Substitutions in a minibinder designed against a Mobiluncus GntR-family regulator

The target is a GntR-family transcriptional regulator from Mobiluncus.

Target sequence: MDFDTGTPIWRQLLDDFSRRITSGAWERGSQIPSVRDLSAEYGVNPNTMQKALTELERTGLVASRRGLGRFVTEDIRAVRELGKNLAKTSVRNFITDMKTLGLSLSEAQDLLNSQWKGRD

Starting binder sequence: HYYYYNMTREQIARLFRSLVRRIRRLIRRIRRLQRRGRNTRGLRRRLRRLMDELDDAADFFWRNGQGAQVNEFLQQQKELHDLQEEIEAAA

Predicted starting complex, target first:
Amino acid sequence: MDFDTGTPIWRQLLDDFSRRITSGAWERGSQIPSVRDLSAEYGVNPNTMQKALTELERTGLVASRRGLGRFVTEDIRAVRELGKNLAKTSVRNFITDMKTLGLSLSEAQDLLNSQWKGRD
Amino acid sequence: HYYYYNMTREQIARLFRSLVRRIRRLIRRIRRLQRRGRNTRGLRRRLRRLMDELDDAADFFWRNGQGAQVNEFLQQQKELHDLQEEIEAAA
């Protein structure tokens, strides 16, 4: 994964893990990879990875089990709410782009409808 | 992070030792204030920024082939993260 400058790496990791959970790449109730395995995958030192995972636990999306590792929440409502919150940024960016291009709400809606159906 | 390119082993060690000393000094100050029941919000914000600097430097050298130099400081980095968590929990 390539990391942006200007944003702490642990925050970018937290965002990526959140996206894995909402997409189902990390399924509800499943065990996520260890700190060591994730550190190797992302190319970050273990302490940065541990911080990201600690913050992920604080969101309630994963929980540690004594000696067994970290597990994704079983709470389907929490995962769906996470997905909606992540989507809000994309929607804001889309709205900004449409207004910059001079499109009305109606025109933007038509564009979404036509493209959404075509991409199924 | 432009400043990190072409740093020698000794320059990297000096960078980490400086960051660790500054963070430890700030932690001691915050803990003194917490023991006296004083507000630490501004100092905890500064601590978060310094910890982010330490983490970003460690990851920069880790990703750019200088992980051996970072290994010497991983235990200290872990200790500082643990102390930061204690400070945040006490707030």

All structures and outcomes below are computed predictions, and none comes from an experiment.

The first round introduces D56V in binder helix 2. Following this substitution, predicted binding is greatly enhanced, and the variant becomes the current lead. Asp56 only grazes target Pro8 and Ile9, and Val56 makes no stable contact, so new contacts do not explain the gain. Removing a charge beside these nonpolar residues may be what helps.

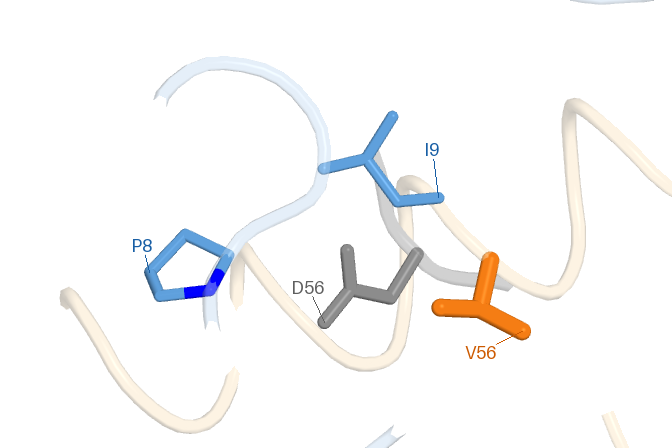
D56V near target Pro8 and Ile9, with the old side chain gray, the new one orange and target residues blue. Only one of the repeated predictions is pictured each time, with dashes for its possible hydrogen bonds; the text follows the consensus of the predictions, so the two can differ.

The D55F substitution is roughly neutral for predicted affinity and is not kept. Asp55 in helix 2 brushes target Thr48, whereas phenylalanine lies against Trp10, Thr48 and Lys51. Losses elsewhere, including a hydrogen bond from binder Asp59 to target Asn45, may offset this packing.

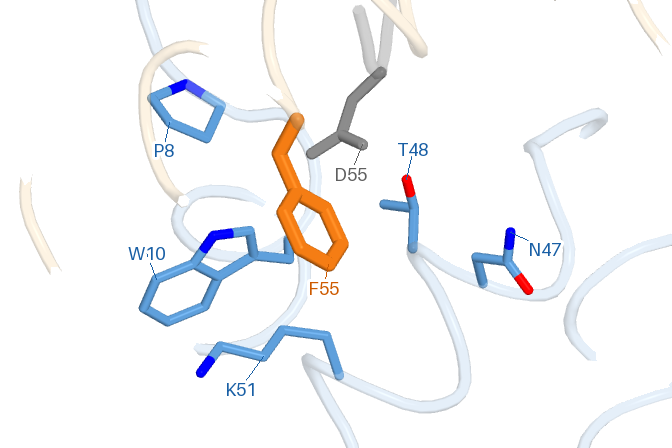
D55F with target Trp10, Thr48 and Lys51.

The H81Q variant is predicted to be on par with the current lead, which stands. His81 in helix 3 touches target Asn47 and Lys51, while glutamine retains only Asn47, suggesting that the Lys51 contact matters little here.

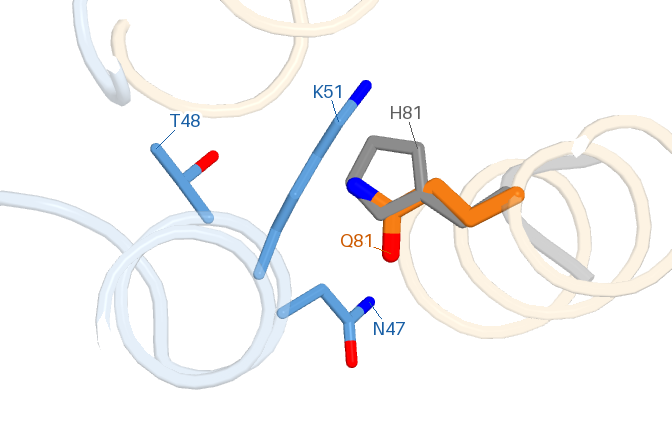
H81Q with target Asn47, Thr48 and Lys51.

The verdict on D55E, A58M and L74I together is greatly reduced predicted binding. Glu55 gains a hydrogen bond to the target Ile9 backbone, Met58 meets target Asn45, and Ile74 preserves the leucine's contacts. These contacts leave the decline unexplained.

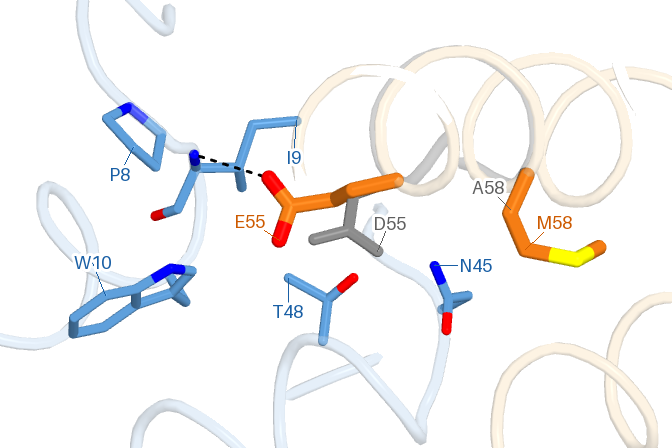
D55E and A58M with target Ile9, Asn45 and Thr48.

Following H1F and K78L, predicted binding is reduced. Phe1 in the binder's N-terminal loop settles against target Thr5 and Gly6, and Leu78 in helix 3 against Asn47, where the original residues make only glancing contact. However, binder Asp59 and Leu74 each lose an interaction with target Asn45, which may outweigh the additions.

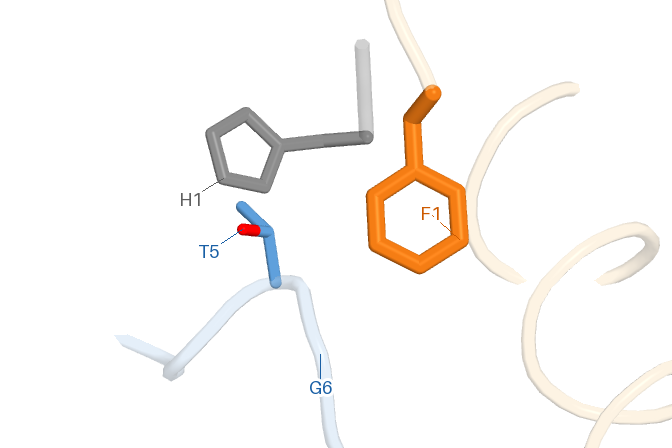
H1F near target Thr5 and Gly6, with the old binder superposed on the new pose.

The H1F, A58G and E85N substitutions are jointly about neutral for predicted affinity and are not retained. Binder positions 1 and 58 stay at the fringe of the interface. Asn85 gives up the glutamate's salt bridge to target Arg58, hinting that this charge pair is dispensable.

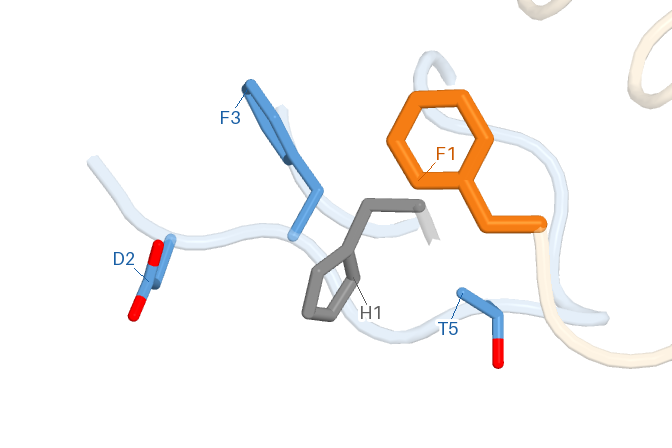
H1F with target Asp2, Phe3 and Thr5.

The variant carrying Y3F and E85L is predicted to bind more tightly and becomes the current lead. Tyr3 in the binder loop has no lasting contact, whereas phenylalanine rests on target Phe3 and Thr5. Leu85 in helix 3 forfeits the salt bridge to target Arg58. Losing the hydroxyl plausibly suits the ring to this partly nonpolar surface, although the round does not separate the substitutions.

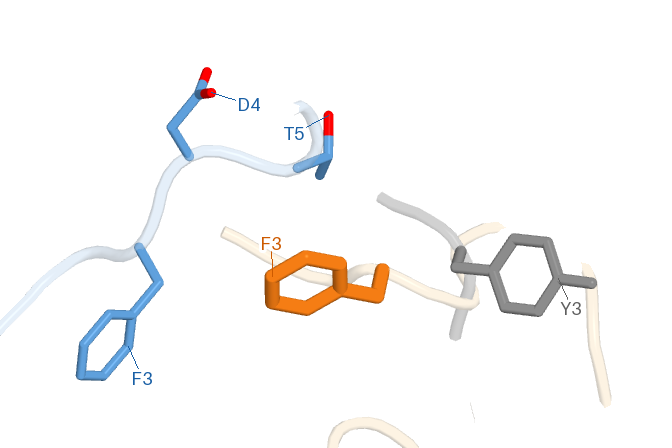
Binder Y3F with target Phe3, Asp4 and Thr5.

The verdict on F3E, W62L and Q77S is much weaker predicted binding, with no reliable placement of the binder. In the current lead, binder Phe3 contacts the target's N-terminal loop, Trp62 covers target Gly43 through Pro46, and Gln77 hydrogen-bonds to target Asn45, Asn47 and Thr48. Charged or smaller replacements probably cannot fill these roles, but their separate costs are unknown.

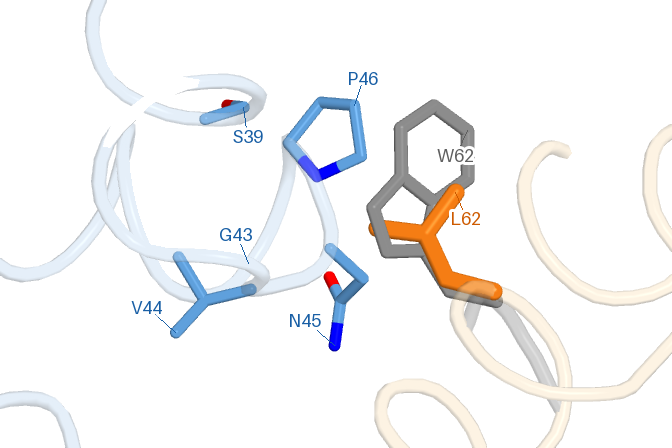
W62L with target Gly43, Val44, Asn45 and Pro46.

Following M51F, D52S and A58Q in helix 2, predicted binding falls sharply. Ser52 loses the aspartate's packing against target Pro8, while Phe51 and Gln58 remain peripheral. The binder shifts, and its Asp59 loses contact with target Val44 and the Asn45 backbone, which may contribute to the drop.

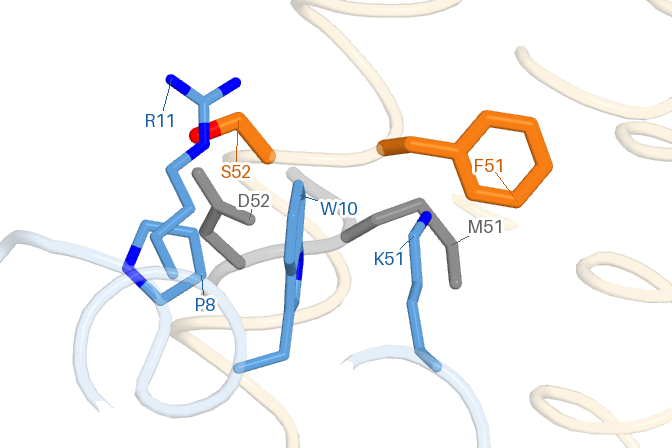
D52S and M51F with target Pro8, Trp10, Arg11 and Lys51.

The R63Q and L74E substitutions greatly reduce predicted affinity. Arg63 in helix 2 hydrogen-bonds to the target Gly43 backbone, whereas glutamine merely skims Ile9. Glu74 in helix 3 keeps the leucine's contacts with target Asn45 and Asn47, but the binder moves. Either the lost bond or the cost of partly burying a charge could be responsible.

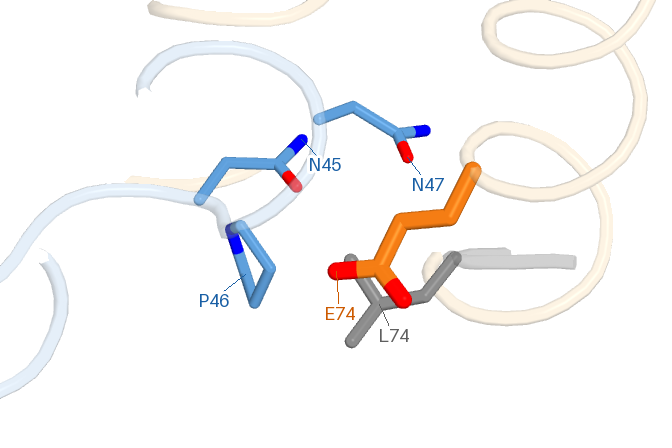
L74E with target Asn45, Pro46 and Asn47.

The variant with D59P and R63P is predicted to bind far more loosely than the current lead, and its bound position is uncertain. Proline cannot reproduce the side-chain hydrogen bonds from Asp59 to target Asn45 and Thr48, or from Arg63 to target Gly43. Lacking an amide hydrogen, it probably also disrupts helix 2.

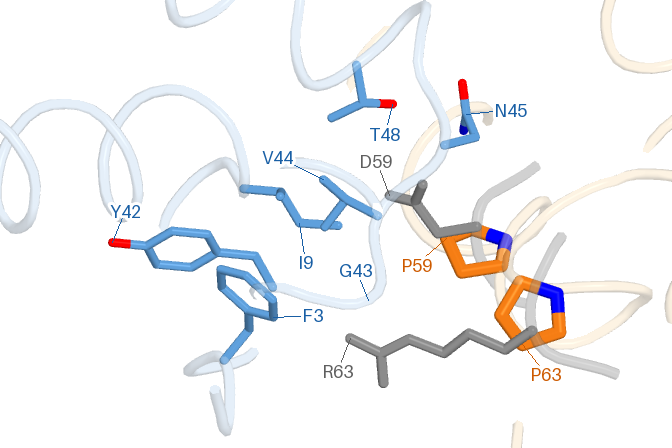
D59P and R63P overlaid on the earlier pose, with target Gly43, Val44, Asn45 and Thr48.

The verdict on R63K is essentially unchanged predicted binding, and arginine stays. Lysine retains the positive charge but loses the hydrogen bond to target Gly43. That bond therefore seems dispensable here, and its loss alone is unlikely to explain the result of R63Q with L74E.

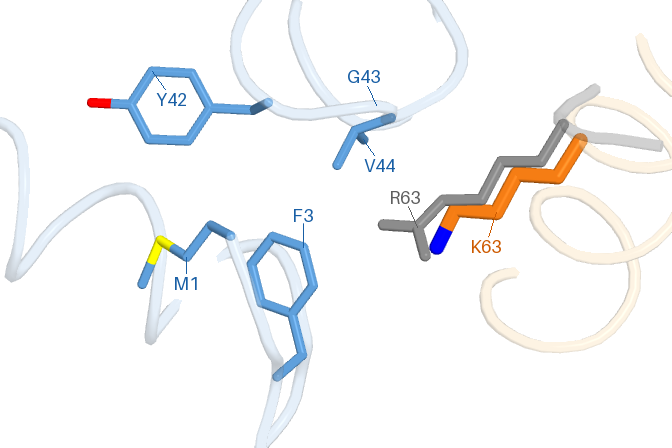
R63K with target Tyr42, Gly43 and Val44.

Following F3Y and L74K, predicted binding is reduced. The restored tyrosine disengages from target Phe3 and Thr5. Lys74 maintains contact with target Asn45 and Asn47, but the binder is displaced, as in the Glu74 variant. Both the lost loop packing and a charge at position 74 may contribute.

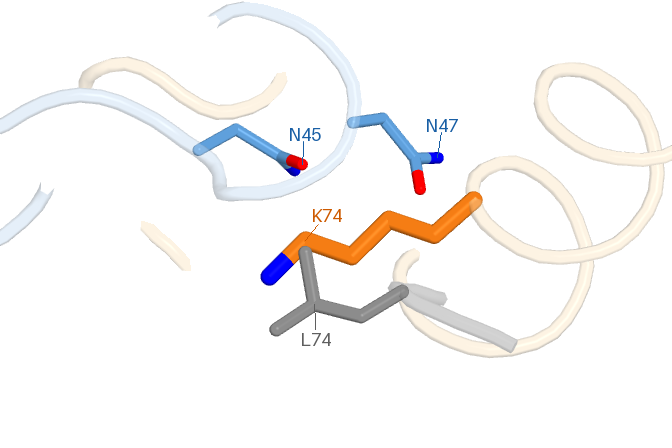
L74K with target Asn45 and Asn47.

The N6G, I12V and D59L substitutions enhance predicted affinity, and all pass into the current lead. Binder positions 6, in the loop, and 12, in helix 1, make no persistent target contact before or after. Leu59 trades the aspartate's hydrogen bonds to target Asn45 and Thr48 for packing against target Phe3 and Ile9, while still touching Val44. Covering this hydrophobic patch without desolvating a carboxylate is a plausible source of the gain, although D59L is not tested alone.

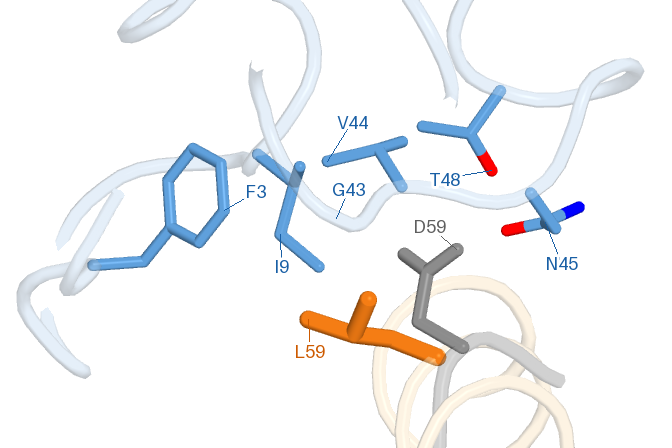
D59L with target Phe3, Ile9, Val44, Asn45 and Thr48.

The variant combining F3Y, L59D and H81Q is expected to bind much more loosely than the current lead. Tyr3 hydrogen-bonds to the target Thr5 backbone and Asp59 to target Asn45, yet both lose contact with target Phe3. Gln81 again lets go of target Lys51. Because H81Q alone is neutral in an earlier round, the more polar residues at 3 and 59 are the likelier cause.

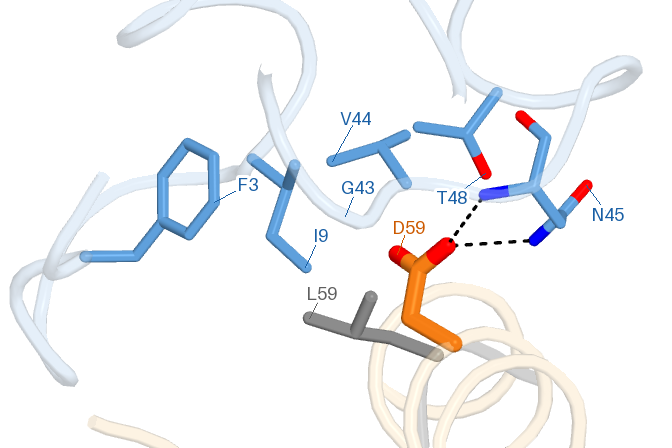
L59D with target Phe3, Ile9, Val44 and Asn45.

The verdict on R63Y, L74Y and K78H is greatly reduced predicted binding, without a dependable model of the complex. In the current lead, Arg63 hydrogen-bonds to the backbone of target Met1, Tyr42 and Gly43, Leu74 lies against target Asn45, and Lys78 scarcely reaches target Asn47. Bulky rings may fit these sites poorly.

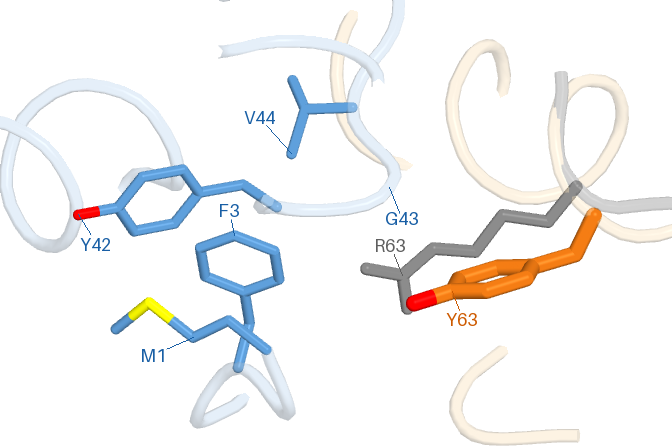
R63Y overlaid on the earlier pose, with target Met1, Phe3, Tyr42 and Gly43.

Following D52I and L74F, predicted binding is reduced. Ile52 still touches target Pro8 but cannot make the aspartate's hydrogen bond to Trp10, while Phe74 preserves the leucine's contacts. A salt bridge from binder Asp55 to target Lys51 also disappears, as does the packing of Val56 against target Ile9. These losses could explain the decline, though neither substitution is isolated.

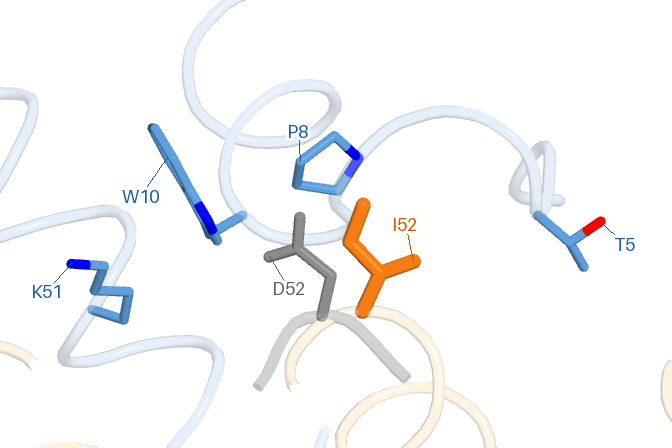
D52I with target Pro8, Trp10 and Lys51.

The Q77R, K78P and H81K substitutions greatly reduce predicted affinity, and the binder cannot be placed with confidence. The original residues all face target Asn47 from helix 3. Arginine may be too long for the hydrogen bonds of Gln77, and proline may distort the helix.

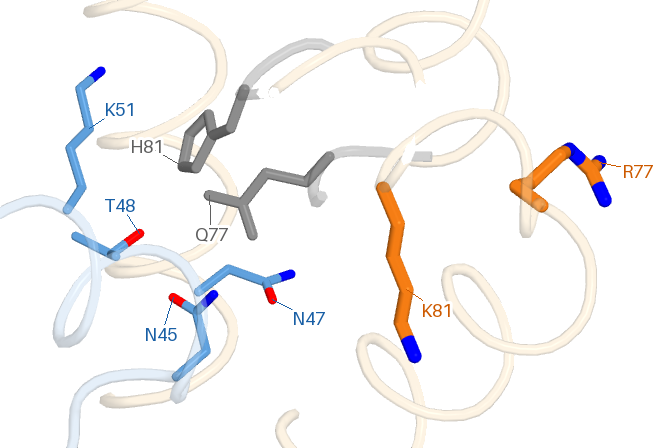
Q77R and H81K overlaid on the earlier pose, with target Asn45, Asn47, Thr48 and Lys51.

The Q77N variant is predicted to bind far more loosely than the current lead. Asparagine keeps the hydrogen bond to target Asn47 but loses those to Asn45 and Thr48. It offers the same amide on a side chain one methylene shorter, so reach appears critical here.

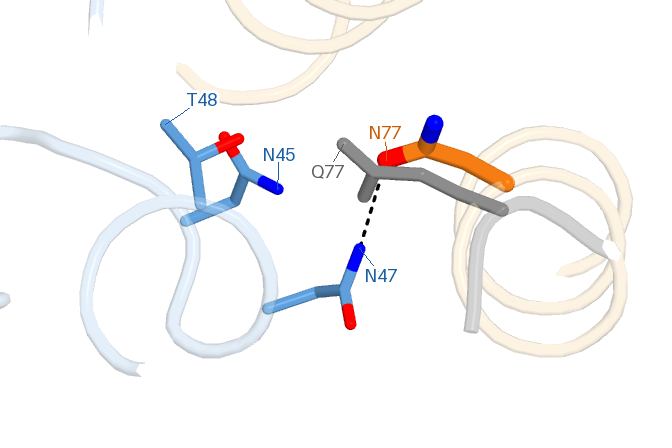
Q77N with target Asn45, Asn47 and Thr48.

The best design overall carries Y3F, N6G, I12V, D56V, D59L and E85L. It is predicted to bind far better than the starting design, and its interface is modelled with confidence.

Final binder sequence: HYFYYGMTREQVARLFRSLVRRIRRLIRRIRRLQRRGRNTRGLRRRLRRLMDELDVAALFFWRNGQGAQVNEFLQQQKELHDLQLEIEAAA

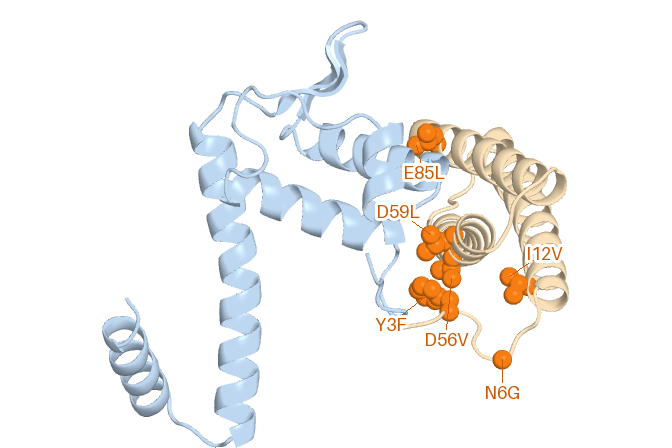
The final complex, with the target pale blue, the binder pale orange and side chains that differ from the start as orange spheres.

The predictions favor nonpolar side chains facing target Phe3, Ile9 and Val44: valine at binder position 56 and, on evidence from combined substitutions, leucine at 59 and phenylalanine at 3. Around target Asn45, Asn47 and Thr48, they favor the full reach of binder Gln77, supported by packing from Trp62 and Leu74. Binder Asp52, Asp55 and Arg63 supply polar contacts to target Trp10, Lys51 and the backbone around Gly43, respectively, although phenylalanine at 55, lysine at 63 and glutamine at 81 are tolerated where tested. The predictions argue against aspartate at 56 and a shorter side chain at 77. Less directly, they disfavor proline in the contacting helices, a smaller residue at 62, and charged or aromatic residues at 74.